The target is a BFN domain-containing protein from unclassified Planctomycetota.

Target sequence: MDIEMELSRIVIQENTDQQIIVLKEKQGPRSFAIVIGMAEAYAIHQRLKGFIPPRPLTHDLVHNVIEDMGGQLERIVINDLRDHTFYARLVIRDRQGGLIEVDSRPSDAIALVAGNDRVPVFVAEHVLDEVS

Starting minibinder sequence: YKVYIFNFDPDGKEDVTILELDEDPDDDPEIVEVRISDGLKFRFVLDSDDELSVYIFNANGFVARV

Predicted starting complex, target first:
Amino acid sequence: MDIEMELSRIVIQENTDQQIIVLKEKQGPRSFAIVIGMAEAYAIHQRLKGFIPPRPLTHDLVHNVIEDMGGQLERIVINDLRDHTFYARLVIRDRQGGLIEVDSRPSDAIALVAGNDRVPVFVAEHVLDEVS
Amino acid sequence: YKVYIFNFDPDGKEDVTILELDEDPDDDPEIVEVRISDGLKFRFVLDSDDELSVYIFNANGFVARV
């Protein structure tokens, strides 16, 4: 069972390359943290603030590739935690109505959907149970 | 050293909490704790060597050091 989540916090630490994001249940009390890099934290934060760069950055480019190939990003799922590493999946609907699942880091998946309320974020319940 | 905690509410407005930790190497380590939710707490520690660490605690206790 997948639990819908939202990004509730970004924690930026001066003079370190390890930053933190916090995901919170949309309809519940549970939260957990994911450690990410500075570049990924910056990308997420910029998108949440609505900055539109004059040229597409990497995550804009990925979004454009998905769309130009006829896909629609339907959701992301943080689906596993192994050896202290979180795993995510991009769930893409193609033009024929088939589903394509693409492996991703949670940081990249969240950066792709940051600022876009139409693409929900999920966590598999067994992952949430392990970390909360 | 500063730690910025950007908080996002359901309507998309951003709020920021800024934590300042003293980087003077001759002082005792500075410790700042922040409770994120009932089941999530961070402890930021700036040690005497000016190295910043974050300890993450879930509802069952300590889970990670960064």

All structures and binding outcomes here are predictions from a modelled interface, not measurements.

## Step 1: F42R+V54D

F42R+V54D leaves the binder's predicted hold far looser than that of the reference, the best design so far (here, the starting one). Binder Phe42 lies against target Val11, Ile20, Val22 and Ala33, and binder Val54 against that same Ile20. The variant cannot be placed reliably. Burying charges in this hydrophobic patch is probably costly, though neither substitution is tested alone.

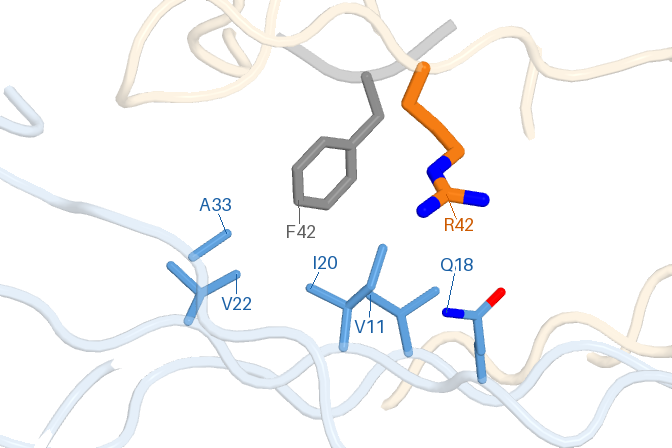
F42R, overlaid on the reference pose, with the old side chain gray, the new one orange, and target Val11, Gln18, Ile20, Val22 and Ala33 blue. Each close-up shows one of several predicted models, with close polar atoms joined by dashes; the text follows the consensus of the predictions, so the two can differ.

## Step 2: Y1Q+I5V

Y1Q+I5V yields a binder predicted to be about equivalent, so the reference stays. Binder Gln1 only grazes target Asn15, where tyrosine rested, and Val5 keeps target Val11 while losing Arg9. Neither diminished contact seems essential.

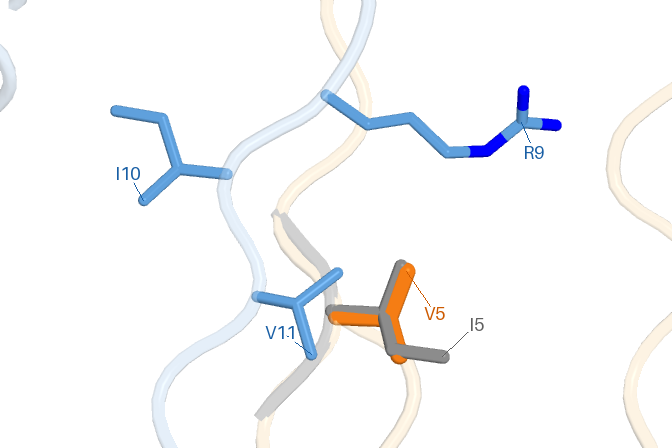
I5V beside target Arg9, Ile10 and Val11.

## Step 3: Y1N+F44M

If the binder carries Y1N+F44M, it is expected to bind far less strongly, and the pair is dropped. In the reference, Tyr1 meets target Asn15 and Phe44 meets target Val11; the variant has no dependable pose. Since position 1 has just tolerated glutamine, losing the Phe44 ring is the likelier cause.

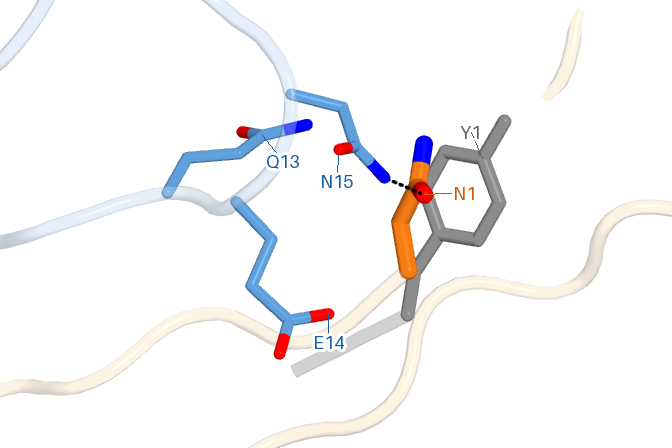
Y1N near target Gln13, Glu14 and Asn15.

## Step 4: F6N+L52H

With F6N+L52H, modelled binding weakens, and the reference stands. Binder Asn6 keeps the backbone hydrogen bond to target Ile10 but loses the ring's packing against Ile10, Ile12 and His45. Binder His52 retains target Thr16 and gives up Gln13. The strands still pair, which suggests that side-chain packing is what is missing.

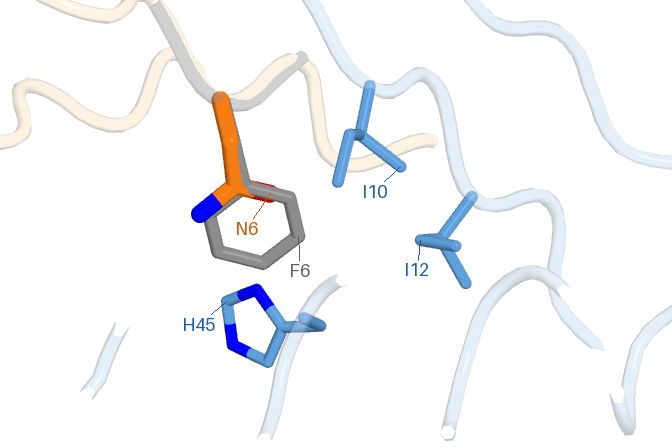
F6N with target Ile10, Ile12 and His45.

## Step 5: K2F+E14D+N58I

Predicted affinity for the K2F+E14D+N58I variant drops sharply, so it is set aside. In the reference, binder Lys2 hydrogen-bonds through its backbone to target Glu14, binder Glu14 bonds to target His45, and binder Asn58 brushes the target's C-terminus. Without a trustworthy model of the variant, the contacts cannot assign a cause.

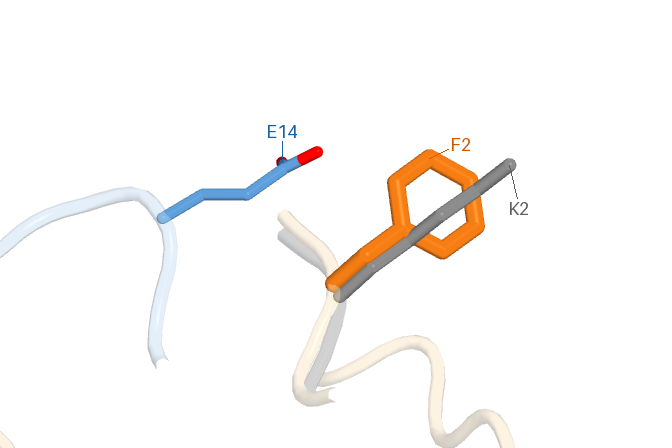
K2F beside target Glu14.

## Step 6: K2H+Y4W+F42W

K2H+Y4W+F42W leaves the computed hold much looser and is not kept. Binder Lys2 and Tyr4 pair through the backbone with target Glu14 and Ile12, while binder Phe42 occupies the hydrophobic patch. No clear binding mode emerges for the variant. Tryptophan may be too bulky at either site, but the substitutions cannot be separated.

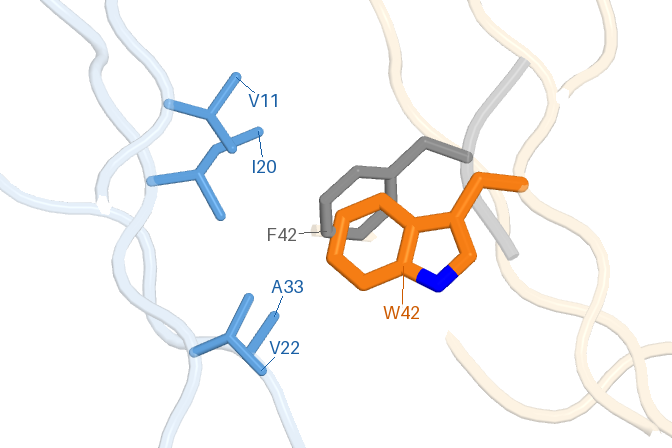
F42W with target Val11, Ile20, Val22 and Ala33.

## Step 7: Y1M+F8Y+N60R

Y1M+F8Y+N60R yields a binder predicted to be tighter, and it becomes the reference. Like phenylalanine, binder Tyr8 sits against target Ile10 and Leu48, but it adds a hydrogen bond to His45, which binder Glu14 releases. Binder Arg60 reaches the backbone of target Asp129 and Glu130, where asparagine had no lasting contact, while Met1 only skims target Asn15. The new bonds at either position could explain the gain.

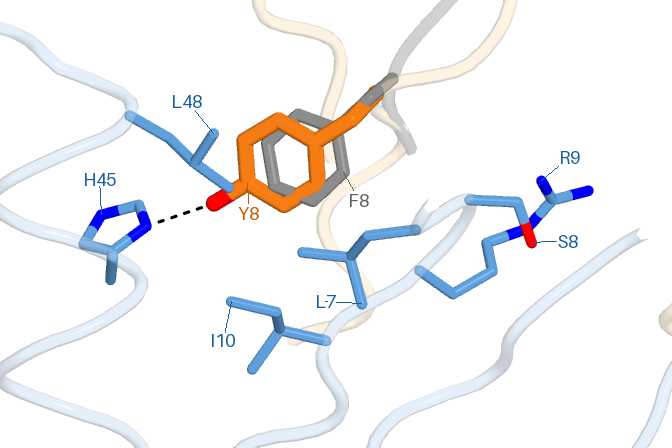
F8Y among target Leu7, Ser8, Arg9, Ile10, His45 and Leu48.

## Step 8: K2R+F6S+R60D

If K2R+F6S+R60D is introduced, the binder is predicted to bind far less strongly, so the reference is unchanged. Binder Arg2 preserves lysine's contacts. Ser6 keeps its backbone pairing but no longer covers target Ile12 and His45. Binder Asp60 loses the bonds to target Asp129 and Glu130, whose like charges may repel it. Positions 6 and 60 are therefore the suspects.

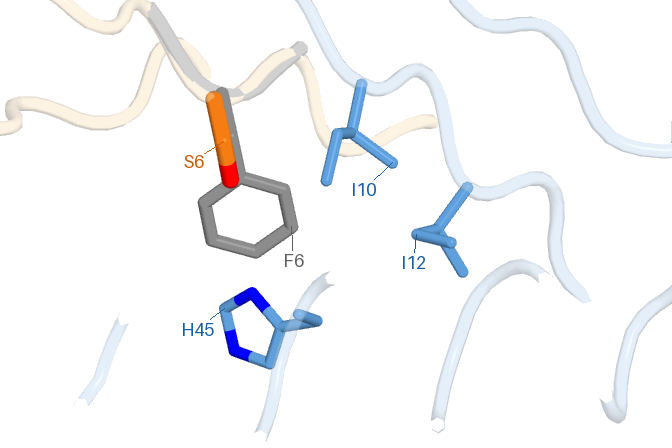
F6S with target Ile10, Ile12 and His45.

## Step 9: Y8I+I36E+V66M

With Y8I+I36E+V66M, predicted binding weakens, and the set is discarded. Binder Ile8 still occupies its site but cannot hydrogen-bond to target His45. Binder Glu36 trades contact with target Val22 for a salt bridge to Arg9. Binder Met66 spreads onto target Gln19 and Ile20, while binder Val54 loses Ile20 and binder Phe42 loses target Val11. The gains apparently fail to repay the losses.

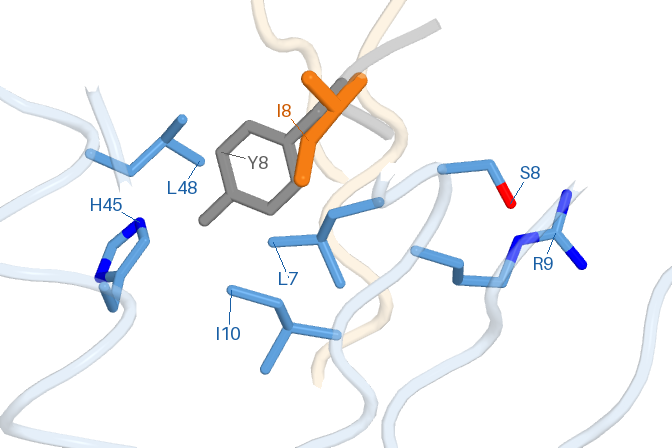
Y8I among target Leu7, Ser8, Arg9, Ile10, His45 and Leu48.

## Step 10: F6M+E14D+I36P

Predicted affinity for the F6M+E14D+I36P variant goes down, and the reference remains. Binder Met6 still touches target Ile12 and His45, Asp14 gains a salt bridge to target Lys49, and Pro36 loses target Val22. Flexible methionine may be a poor stand-in for a flat ring, or proline may strain its strand.

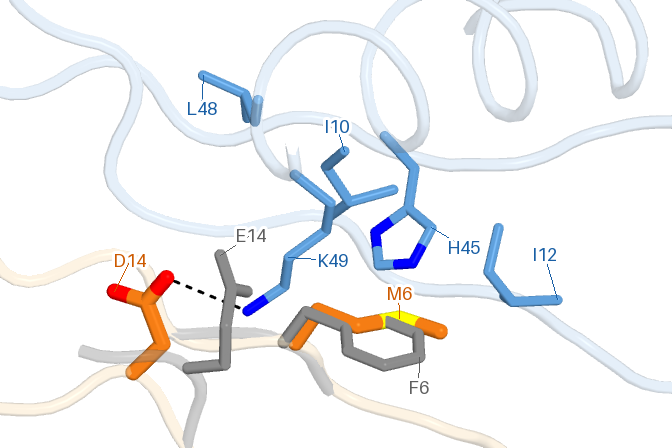
F6M+E14D with target Ile10, Ile12, His45, Leu48 and Lys49.

## Step 11: R35Q+R60K

R35Q+R60K leaves the modelled hold about as it was and is not adopted. Binder position 35 makes no persistent contact either way. Lys60 bonds to the backbone of target Asp129 and Glu130 as arginine does, so either long, positive donor seems to serve.

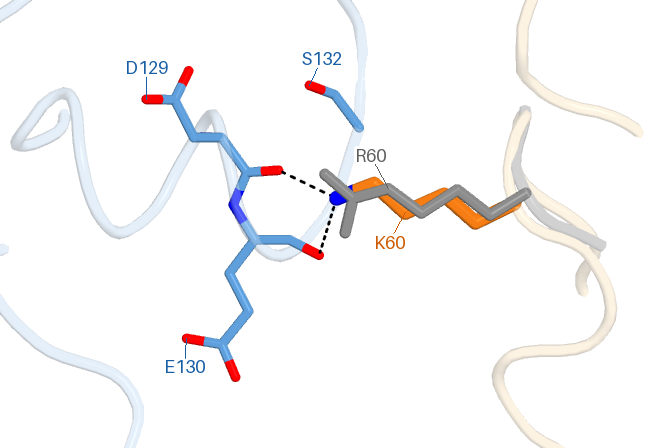
R60K near target Asp129, Glu130 and Ser132.

## Step 12: K13E+V54T

K13E+V54T, applied to the reference, yields tighter predicted binding and is carried forward. Binder position 13 has no stable contact before or after, while Thr54 exchanges packing against target Ile20 for a hydrogen bond to Gln13. Binder Val66 picks up Ile20, and binder Asp9 bonds to target Ser8. Unlike the aspartate of step 1, threonine is neutral and keeps valine's branched shape, which plausibly suits the rim of a hydrophobic patch.

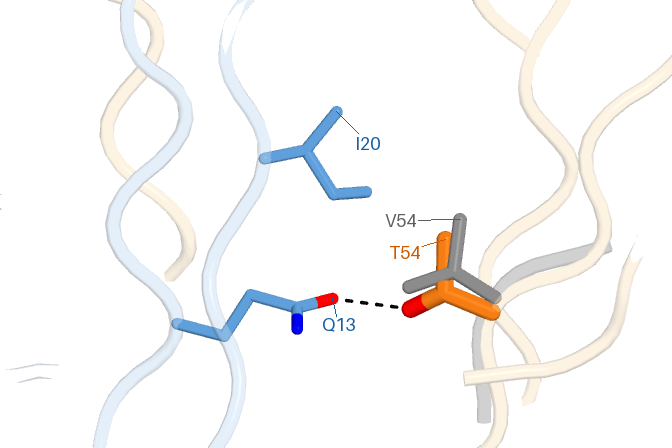
V54T with target Gln13 and Ile20.

## Step 13: G12A+V66I

If the binder takes G12A+V66I, it is expected to bind more strongly, and this variant becomes the reference. Binder Ile66 meets target Gln18, Ile20 and Val35, just as valine does, and Ala12, like glycine, stays off the interface. The contacts do not explain the gain; a snugger fit or a stiffer loop is possible.

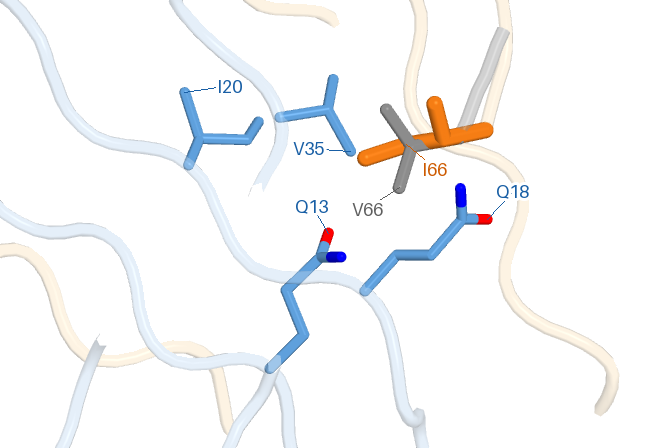
V66I with target Gln13, Gln18, Ile20 and Val35.

## Step 14: F6L+N58H

With F6L+N58H, computed binding weakens greatly, and the pair is rejected. In the reference, Phe6 covers target Ile12 and His45, and Asn58 now hydrogen-bonds to the backbone of target Val131. The variant's placement is uncertain, and either interaction may have suffered.

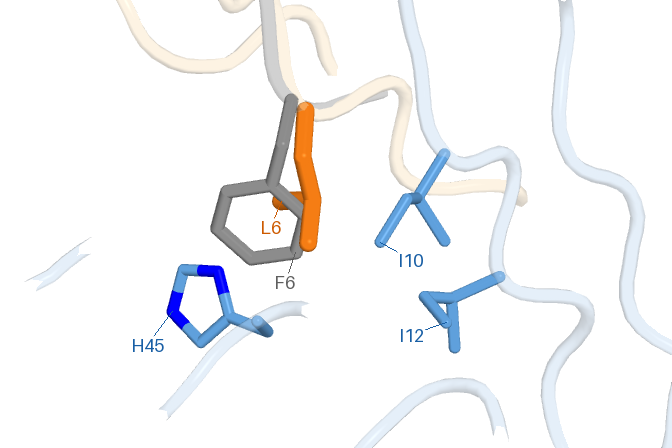
F6L with target Ile10, Ile12 and His45.

## Step 15: N58H+I66Y

Predicted affinity for the N58H+I66Y variant falls steeply, so the reference holds. Again there is no reliable pose. Histidine may break the bond to target Val131, and tyrosine may crowd the space binder Ile66 fills beside target Ile20 and Val35. Sharing N58H with step 14 makes that substitution suspect without isolating it.

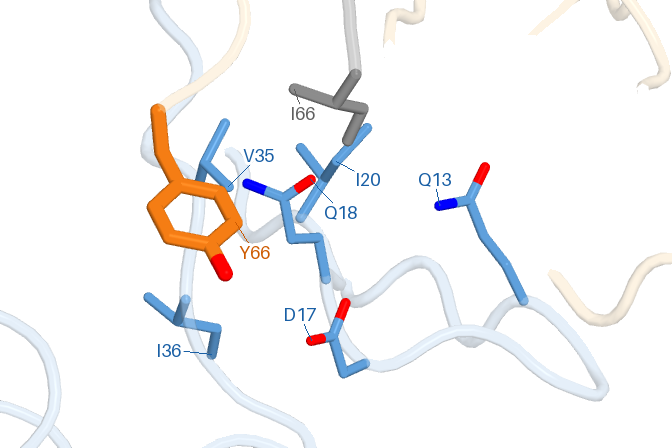
I66Y, overlaid on the reference pose, near target Gln18, Ile20 and Val35.

## Step 16: Y8D+A12P

Y8D+A12P leaves the predicted hold looser and is not retained. Binder Asp8 keeps only the backbone bond to target Ser8, losing tyrosine's packing and its bond to His45. Neighbouring binder Asp9 loses its salt bridges to target Arg9 and Lys24. Removing the ring is the likely cause, although binder Pro12, itself off the interface, may reshape the loop.

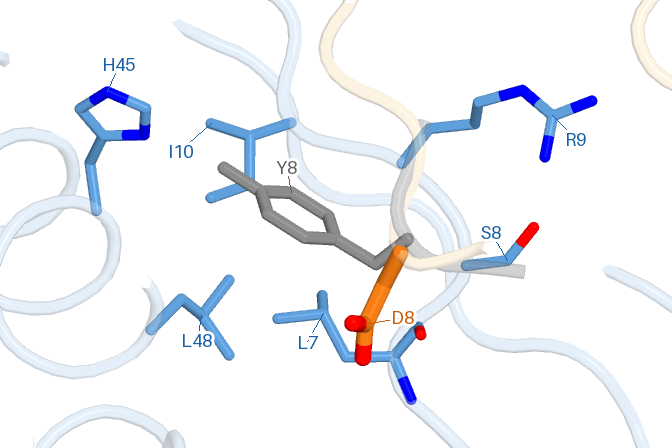
Y8D among target Leu7, Ser8, Arg9, Ile10, His45 and Leu48.

## Step 17: E23P+S48G

E23P+S48G yields a binder predicted to roughly match the reference, which stays. Neither binder loop position engages the target before or after, which probably explains the tolerance.

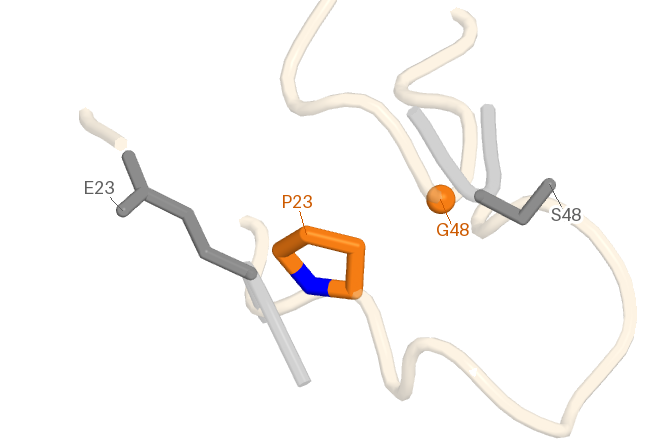
E23P+S48G, with no target residue close enough to be drawn.

## The final design

The best design is that of step 13, carrying Y1M+F8Y+G12A+K13E+V54T+N60R+V66I. It is predicted to bind far better than the start, with a confidently modelled interface.

Final sequence: MKVYIFNYDPDAEEDVTILELDEDPDDDPEIVEVRISDGLKFRFVLDSDDELSTYIFNARGFVARI

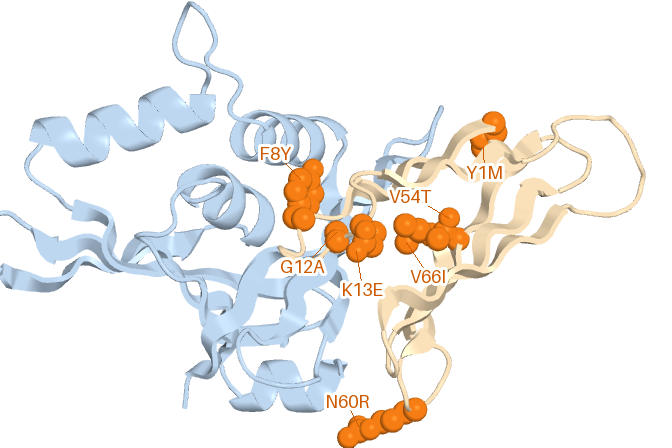
The final complex, with the target pale blue, the binder pale orange, and side chains that differ from the start as orange spheres.

## What the target wants

The predictions favor a binder whose backbone at positions 2, 4, 6 and 8 pairs with target Glu14, Ile12, Ile10 and Ser8. Along this stretch they favor aromatic side chains: Phe6 over target Ile12 and His45, and Tyr8 against target Ile10 and Leu48 with a hydrogen bond to His45. Next to these, acidic Asp9 complements target Arg9 and Lys24.

The target's hydrophobic face, around Val11, Ile20, Val22, Ala33 and Val35, is best covered in these models by binder Leu40, Phe42, Phe44, Ile56 and Ile66. At its margins, small neutral hydrogen-bonding residues fit: Thr54 for target Gln13 and Asn58 for the backbone of target Val131. Arginine and lysine seem equally suitable at binder position 60, although that contact is not among the steady ones in the final model.

The predictions disfavor replacing Phe6 or Phe44, removing the ring at position 8, placing charge or much larger rings against the hydrophobic face, and exchanging Asn58. Because every step combines substitutions, each of these preferences remains an inference.